Engineer: The target is a beta-ketoacyl synthase N-terminal domain-containing protein from Pseudomonadota.

Target sequence: MAGNLAATLASLPLKPGYYVATDTACSAASHATTVLLRREGIGGARDYCHFERIEQTGPQSYRVTQSCAELQGGLPAQTSVVTWTIPGATRFQTRSADGWEHRARHCEQSQMPADWQANDIGDVTG

Starting minibinder: DIFRVVERLLRREGRPPLDDIERAFERIIEAGLAAGLDEDEIQDLIIEFLREAMPEYASIFSSPEFRREALRFVEEFRRR

The predicted pose of the binder on its target:
Amino acid sequence: MAGNLAATLASLPLKPGYYVATDTACSAASHATTVLLRREGIGGARDYCHFERIEQTGPQSYRVTQSCAELQGGLPAQTSVVTWTIPGATRFQTRSADGWEHRARHCEQSQMPADWQANDIGDVTG
Amino acid sequence: DIFRVVERLLRREGRPPLDDIERAFERIIEAGLAAGLDEDEIQDLIIEFLREAMPEYASIFSSPEFRREALRFVEEFRRR
Repeated sequence: MAGNLAATLASLPLKPGYYVATDTACSAASHATTVLLRREGIGGARDYCHFERIEQTGPQSYRVTQSCAELQGGLPAQTSVVTWTIPGATRFQTRSADGWEHRARHCEQSQMPADWQANDIGDVTG
Repeated sequence: DIFRVVERLLRREGRPPLDDIERAFERIIEAGLAAGLDEDEIQDLIIEFLREAMPEYASIFSSPEFRREALRFVEEFRRR
């Protein structure tokens, strides 16, 4: 019973900031290939997913209950369980309940295209 | 590949082939670009078109993963 408390985490063991699809160079990032990871959730240009519950299921594996909402007028927030694999503090892979797979790694803001470097993400990285 | 997901859903429902939907996406992108919309705005129009056409699958079309793939299609189309 108490051992299952060790399986529940407050946040994922990832450096907050920009993550870009592994098949894309940081300098070639676009809205389609980039997400911004915060301690409480992960989002793109038009949506945000809040981490409702984070359970560690293995040395590098996590089961994350995510509540995702569109920022403009979409369906109500929808909850799903996503499997995360985190081999180190700057890379992750996800597999959604629908079978979508996404692999990404951290990009320093200075490595992003020029337009992205002007964004103020100090509240995320600070 | 968003078209393969939509095609599988149409086949599951016994509906006609995807090519009308793909042409509709291209028309939406062309009209949006002509109207000065950015790629994110055009992606929203594609998603709304799908929700109207196949409302029983609206949650799939609203998923972040599907939306990113739709946006990738818009980005690739614009490069043509």

Analyst: All structures here are computed models, and every binding outcome is a prediction drawn from them, not a measurement.

Engineer: Imagine a mutant that differs from the starting binder only by E75R. How would its affinity compare?

Analyst: Its predicted affinity is lower. The edit reverses a charge in the binder's fifth helix, but neither version docks convincingly, so there are no contacts to explain the result. The starting binder remains the parent.

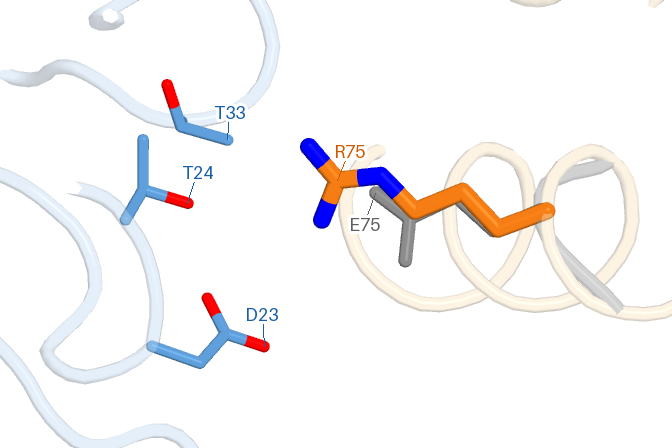
E75R near target Asp23, Thr24 and Thr33, with the old binder laid onto the new pose, the old side chain in gray, the new in orange and target residues in blue. Each close-up shows one of several predicted models, with close polar atoms joined by dashes; the discussion ignores those that don't recur across predictions.

Engineer: Is V5E/P64K/R68H expected to enhance or reduce affinity?

Analyst: It is expected to reduce it. The first helix gains an acid, while the fifth trades a rigid proline for lysine and an arginine for histidine. The placement is still uncertain, and no single edit can be blamed.

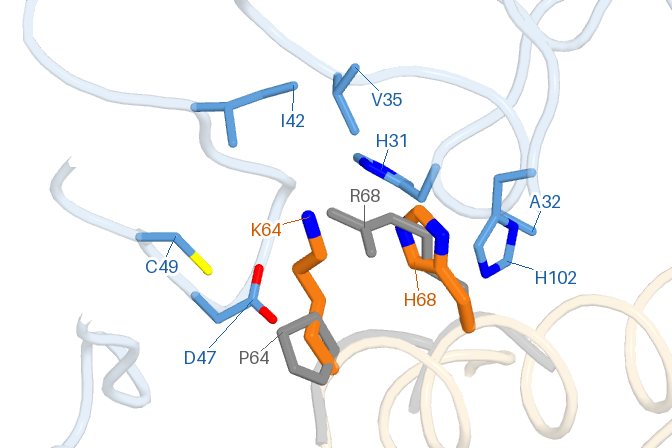
R68H and P64K, with target residues including Val35, Asp47, Cys49 and His102.

Engineer: For S59K, which way does binding move?

Analyst: Upward, in the prediction. The binder now takes a credible pose, with Lys59 in its fourth helix lying against Gln78 on a target strand. Lysine's long hydrocarbon stem may supply packing that serine is too short to offer. This mutant becomes the parent.

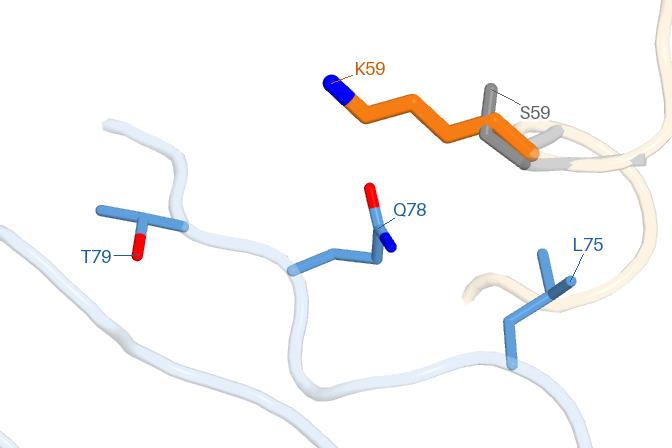
S59K, with target Leu75, Gln78 and Thr79.

Engineer: Is E65D/R67K/R68V harmful or helpful?

Analyst: Harmful, the models suggest. In the parent's fifth helix, Glu65 rests on target Trp100, Arg67 forms a salt bridge with target Glu70 despite the like charge of target Arg46 nearby, and Arg68 grazes target Ala32, Val35 and His102. The mutant has no reliable pose. All the replacements are shorter, so lost reach is a plausible cause, and we keep the parent.

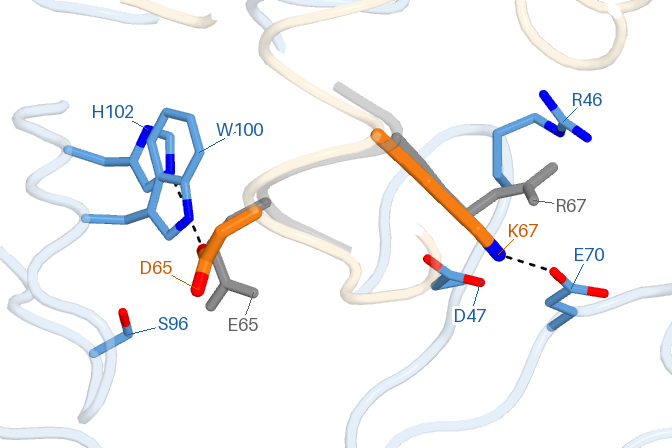
R67K and E65D, with target residues including Arg46, Glu70 and Trp100.

Engineer: Does binding survive S62R intact?

Analyst: Yes, and it is predicted to improve. Ser62, in the binder's fourth helix, only packs against target Leu75. Arg62 keeps that contact, adds packing on target Gln78, forms a salt bridge with target Glu70 and hydrogen-bonds to the backbone of target Pro76. Arginine seems well suited here, with a stem for the leucine and a charged tip for the acid and backbone.

Elsewhere, binder Arg72 gains a hydrogen bond to target Thr24, while binder Arg51 gives up its bridge to Glu70. S62R is carried forward.

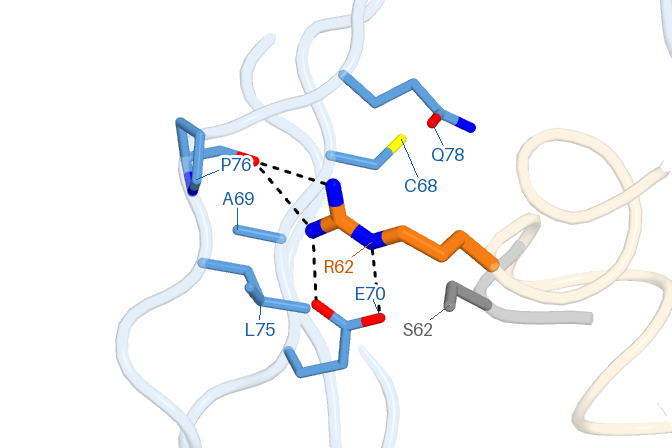
S62R, with target residues including Glu70, Leu75, Pro76 and Gln78.

Engineer: Suppose only F25I is added to that parent. How does affinity compare?

Analyst: It comes out lower in the models. Neither side chain at this second-helix position makes lasting contact with the target. Binder Arg62 gains a hydrogen bond to target Gln78, but binder Lys59 stops packing on that residue, and binder Pro64 leaves target Asp47. The smaller side chain may disturb how the binder's helices fit together, so Phe25 stays.

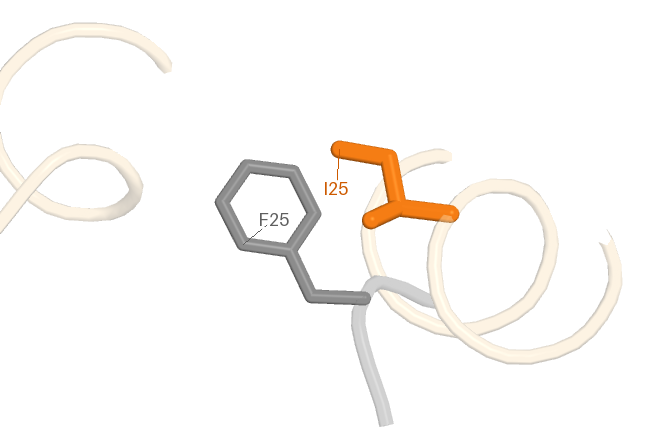
F25I, with no target residue close enough to be drawn.

Engineer: Should R8H enhance affinity or reduce it?

Analyst: It is expected to do neither. Arg8, in the binder's first helix, only brushes Asp98 in a target loop, and histidine makes no stable contact. There seems to be little to lose here in this parent, which stays as it is.

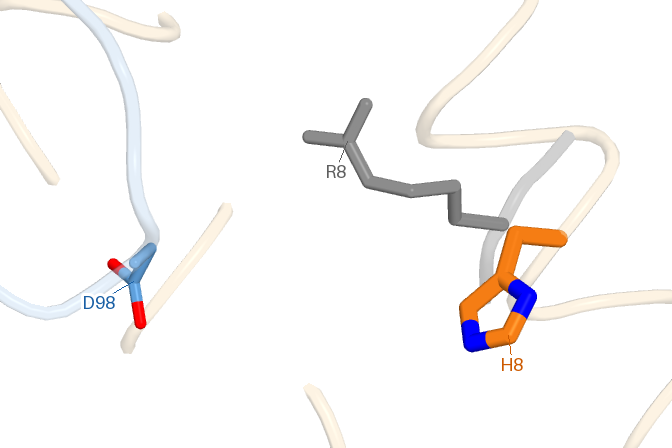
R8H, with target Asp98.

Engineer: And the direction of any change with R8Q?

Analyst: No clear change is predicted. Neutral glutamine also gives up the glancing contact with target Asp98, which again suggests that the contact adds little at this stage. Arg8 is retained.

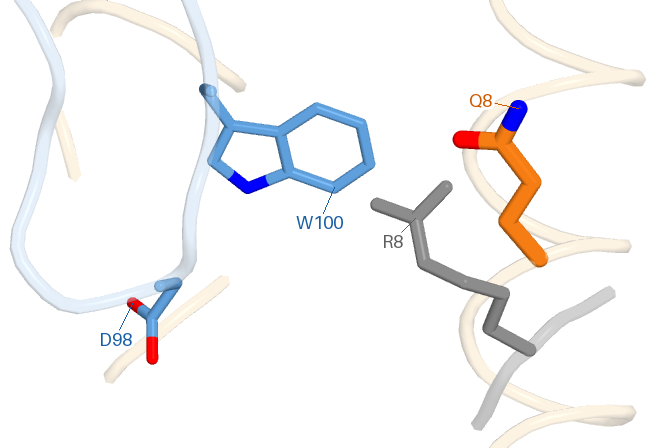
R8Q, with target Asp98 and Trp100.

Engineer: Does D44Y/K59Y hurt or help?

Analyst: It appears very harmful in the prediction, and the binder no longer docks reliably. In the parent, Asp44 in the third helix forms a salt bridge with target Arg46, while Lys59 packs on target Gln78 and makes a backbone hydrogen bond with it. Tyrosine cannot replace the salt bridge and may be too bulky at either site, though the two effects cannot be separated.

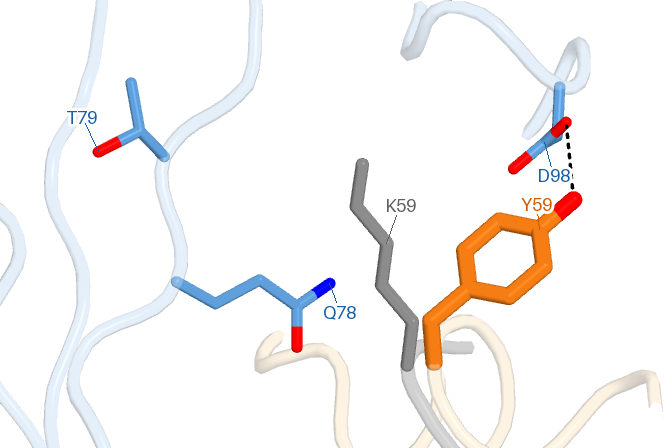
K59Y, with target Gln78, Thr79 and Asp98.

Engineer: Does binding hold up under D1H/R62K/L71F?

Analyst: No, it is predicted to weaken sharply, leaving no dependable pose. The parent's Asp1 only skims target Trp100, but its Arg62 ties together target Glu70, Leu75, Pro76 and Gln78, and its Leu71 sits against His31 and Ala32 in a target helix. Lysine keeps the charge without arginine's broad hydrogen-bonding tip, and phenylalanine may crowd the helix. Either could matter.

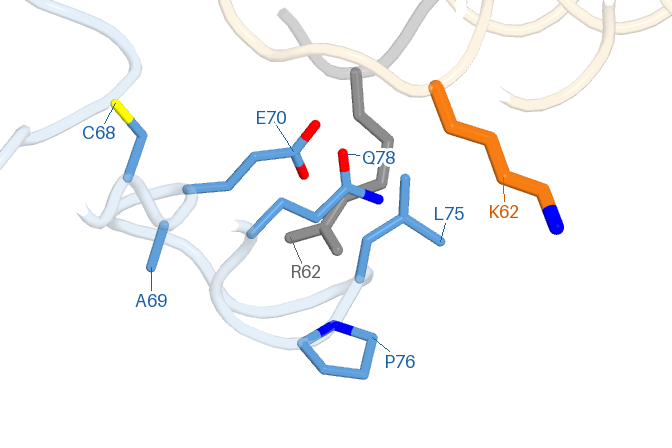
R62K, with target residues including Glu70, Leu75, Pro76 and Gln78.

Engineer: Picture the parent with D44K/E65F/R68L. Where would its affinity stand?

Analyst: Far lower, by prediction, with no trustworthy pose. Binder Lys44 would put a positive charge where aspartate pairs with target Arg46, so repulsion is a reasonable suspect. The mutant also replaces Glu65, which lies on target Trp100, and Arg68, which lies on target Val35. Whatever their hydrophobic replacements offer, it does not rescue the combination, and the parent stands.

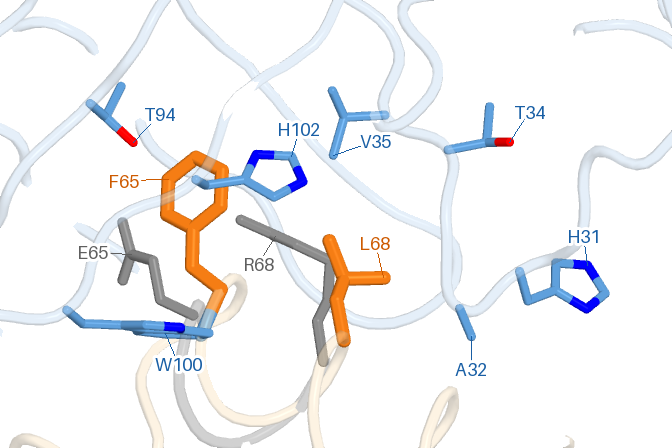
E65F and R68L, with target residues including Val35, Trp100 and His102.

Engineer: Is D40F likely to be enhancing or reducing?

Analyst: It is expected to be enhancing. Asp40, in the binder's third helix, hydrogen-bonds to target His31 and packs on target Arg46. Phe40 drops that bond but packs against His31, Ala45 and Arg46, with a backbone hydrogen bond to Arg46. Binder Gln43 also gains a hydrogen bond to that arginine.

The patch looks polar, but histidine and arginine have flat faces that can suit an aromatic ring. This apparently outweighs losses elsewhere, including the bridge from binder Arg62 to target Glu70. Phe40 joins the parent.

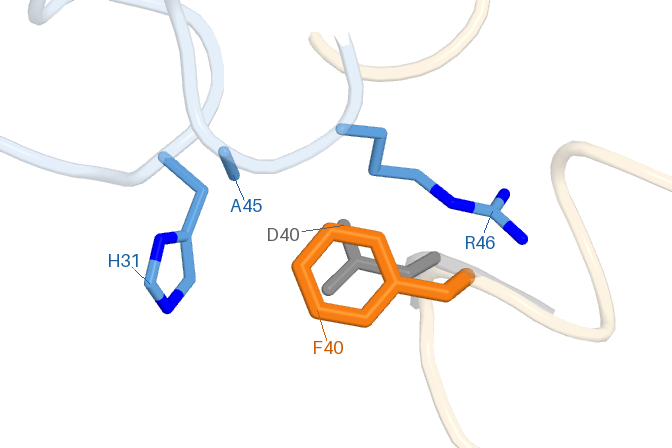
D40F, with target His31, Ala45 and Arg46.

Engineer: Which way does R4P/V5M take binding?

Analyst: The predicted direction is upward. Both edits are in the binder's first helix, where position 4 has no persistent target contact before or after. Met5 packs on target Trp100, as Val5 does in the parent. Binder Arg8 now joins it there, while binder Glu69 loses contact with the ring. Flexible methionine may fit the tryptophan better, but proline could also reshape the start of the helix. Both are carried forward.

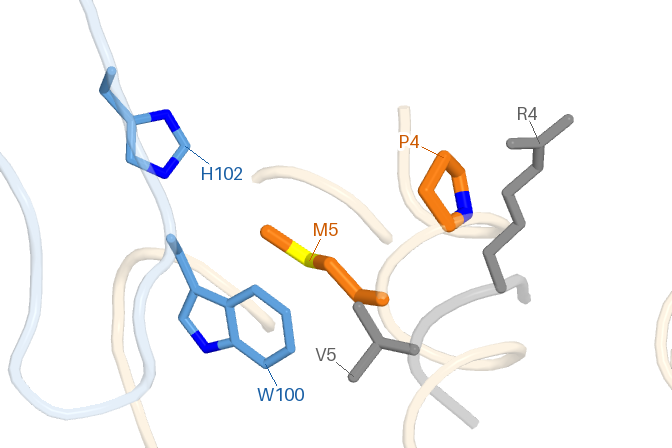
V5M and R4P, with target Trp100 and His102.

Engineer: Is M5E/E39Q/L71D a harm or a help?

Analyst: A severe harm, according to the models, which no longer settle on a pose. Charged groups replace binder Met5 on target Trp100 and binder Leu71 on target His31 and Ala32. Burying acids at those packing sites is probably costly. Binder Glu39 has only a faint contact with His31, though its edit cannot be judged separately.

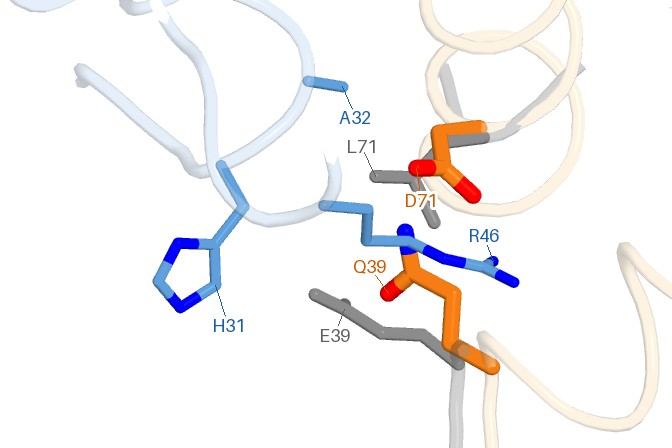
L71D and E39Q, with target His31, Ala32 and Arg46.

Engineer: Does binding come through P64L/E65A intact?

Analyst: No, a large weakening is predicted. Binder Leu64 still packs on target Asp47 and Cys68 as the proline does, and binder Ala65 still meets target Trp100, so the local contacts do not explain it. Farther off, binder Arg8 loses a hydrogen bond to the backbone of target Asp98, and binder Arg68 leaves target Val35. Perhaps the original pair helps position the fifth helix. We keep both.

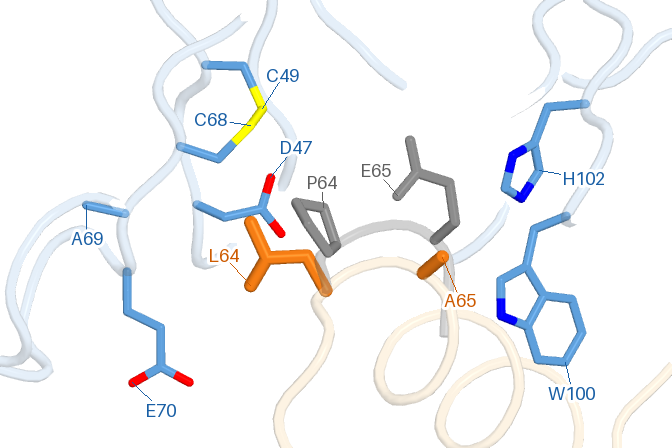
P64L and E65A, with target residues including Asp47, Cys68 and Trp100.

Engineer: Imagine the parent changed by L37K/Y57E/I60A. How does its affinity compare?

Analyst: Its predicted affinity is higher. Binder positions 37 and 57 are in loops and stay clear of the target. In the fourth helix, Ile60 packs on target Asp98, whereas Ala60 hardly reaches it. Binder Arg12 now forms a salt bridge with Asp98, and binder Leu9 and Phe66 pack on target Trp100.

Binder Arg62 loses its hydrogen bond to target Gln78, and binder Arg68 loses a salt bridge with target Asp47. The smaller alanine may let the first helix settle closer, but no mutant tests it alone. All three edits are kept.

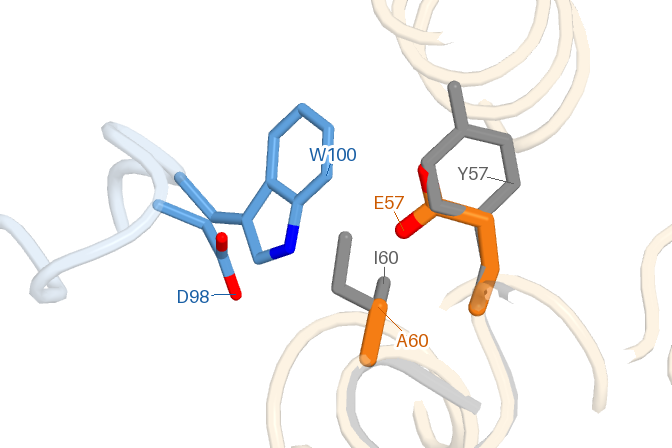
I60A and Y57E, with target Asp98 and Trp100.

Engineer: Which design is best overall?

Analyst: That last mutant, which combines R4P/V5M/L37K/D40F/Y57E/S59K/I60A/S62R. It is predicted to bind far better than the starting design, with a confidently modeled interface.

Final sequence: DIFPMVERLLRREGRPPLDDIERAFERIIEAGLAAGKDEFEIQDLIIEFLREAMPEEAKAFRSPEFRREALRFVEEFRRR

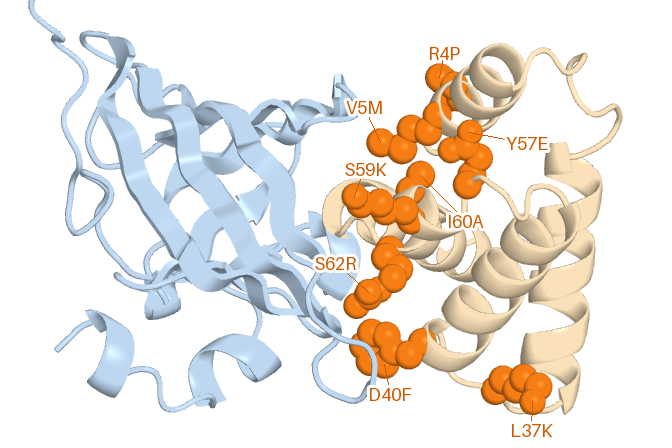
The whole final complex, with the target in pale blue, the binder in pale orange and side chains that differ from the start as orange spheres.

Engineer: What does this target want from a binder?

Analyst: The predictions favor long, positive side chains near target Glu70, Leu75 and Gln78, supplied by binder Lys59 and Arg62, whose salt bridge to Glu70 is present again in the final model. Around target Arg46, they favor an aromatic ring at binder position 40, with a hydrogen-bonding Gln43 and an acidic Asp44 beside it. Each of the edits at 40, 59 and 62 improves the prediction on its own.

The remaining preferences are inferred from combined edits and contacts. Target Trp100 is covered by binder Met5, Leu9, Phe66 and the stems of Arg8 and Glu65, while binder Arg12 pairs with target Asp98. In the binder's fifth helix, Pro64 rests on target Asp47 and Cys68, Arg68 reaches target Val35 and His102, and Leu71 covers target His31 and Ala32. Binder Arg72 and Glu75 add polar contacts with the target at Asp23, Thr24 and Ser30 through Ala32.

The models argue against combinations that put acids at binder positions 5 and 71, remove the acid at 44, or replace Arg62 or the Pro64 and Glu65 pair. They also favor keeping Glu75, and keeping Phe25 even though it makes no lasting contact with the target.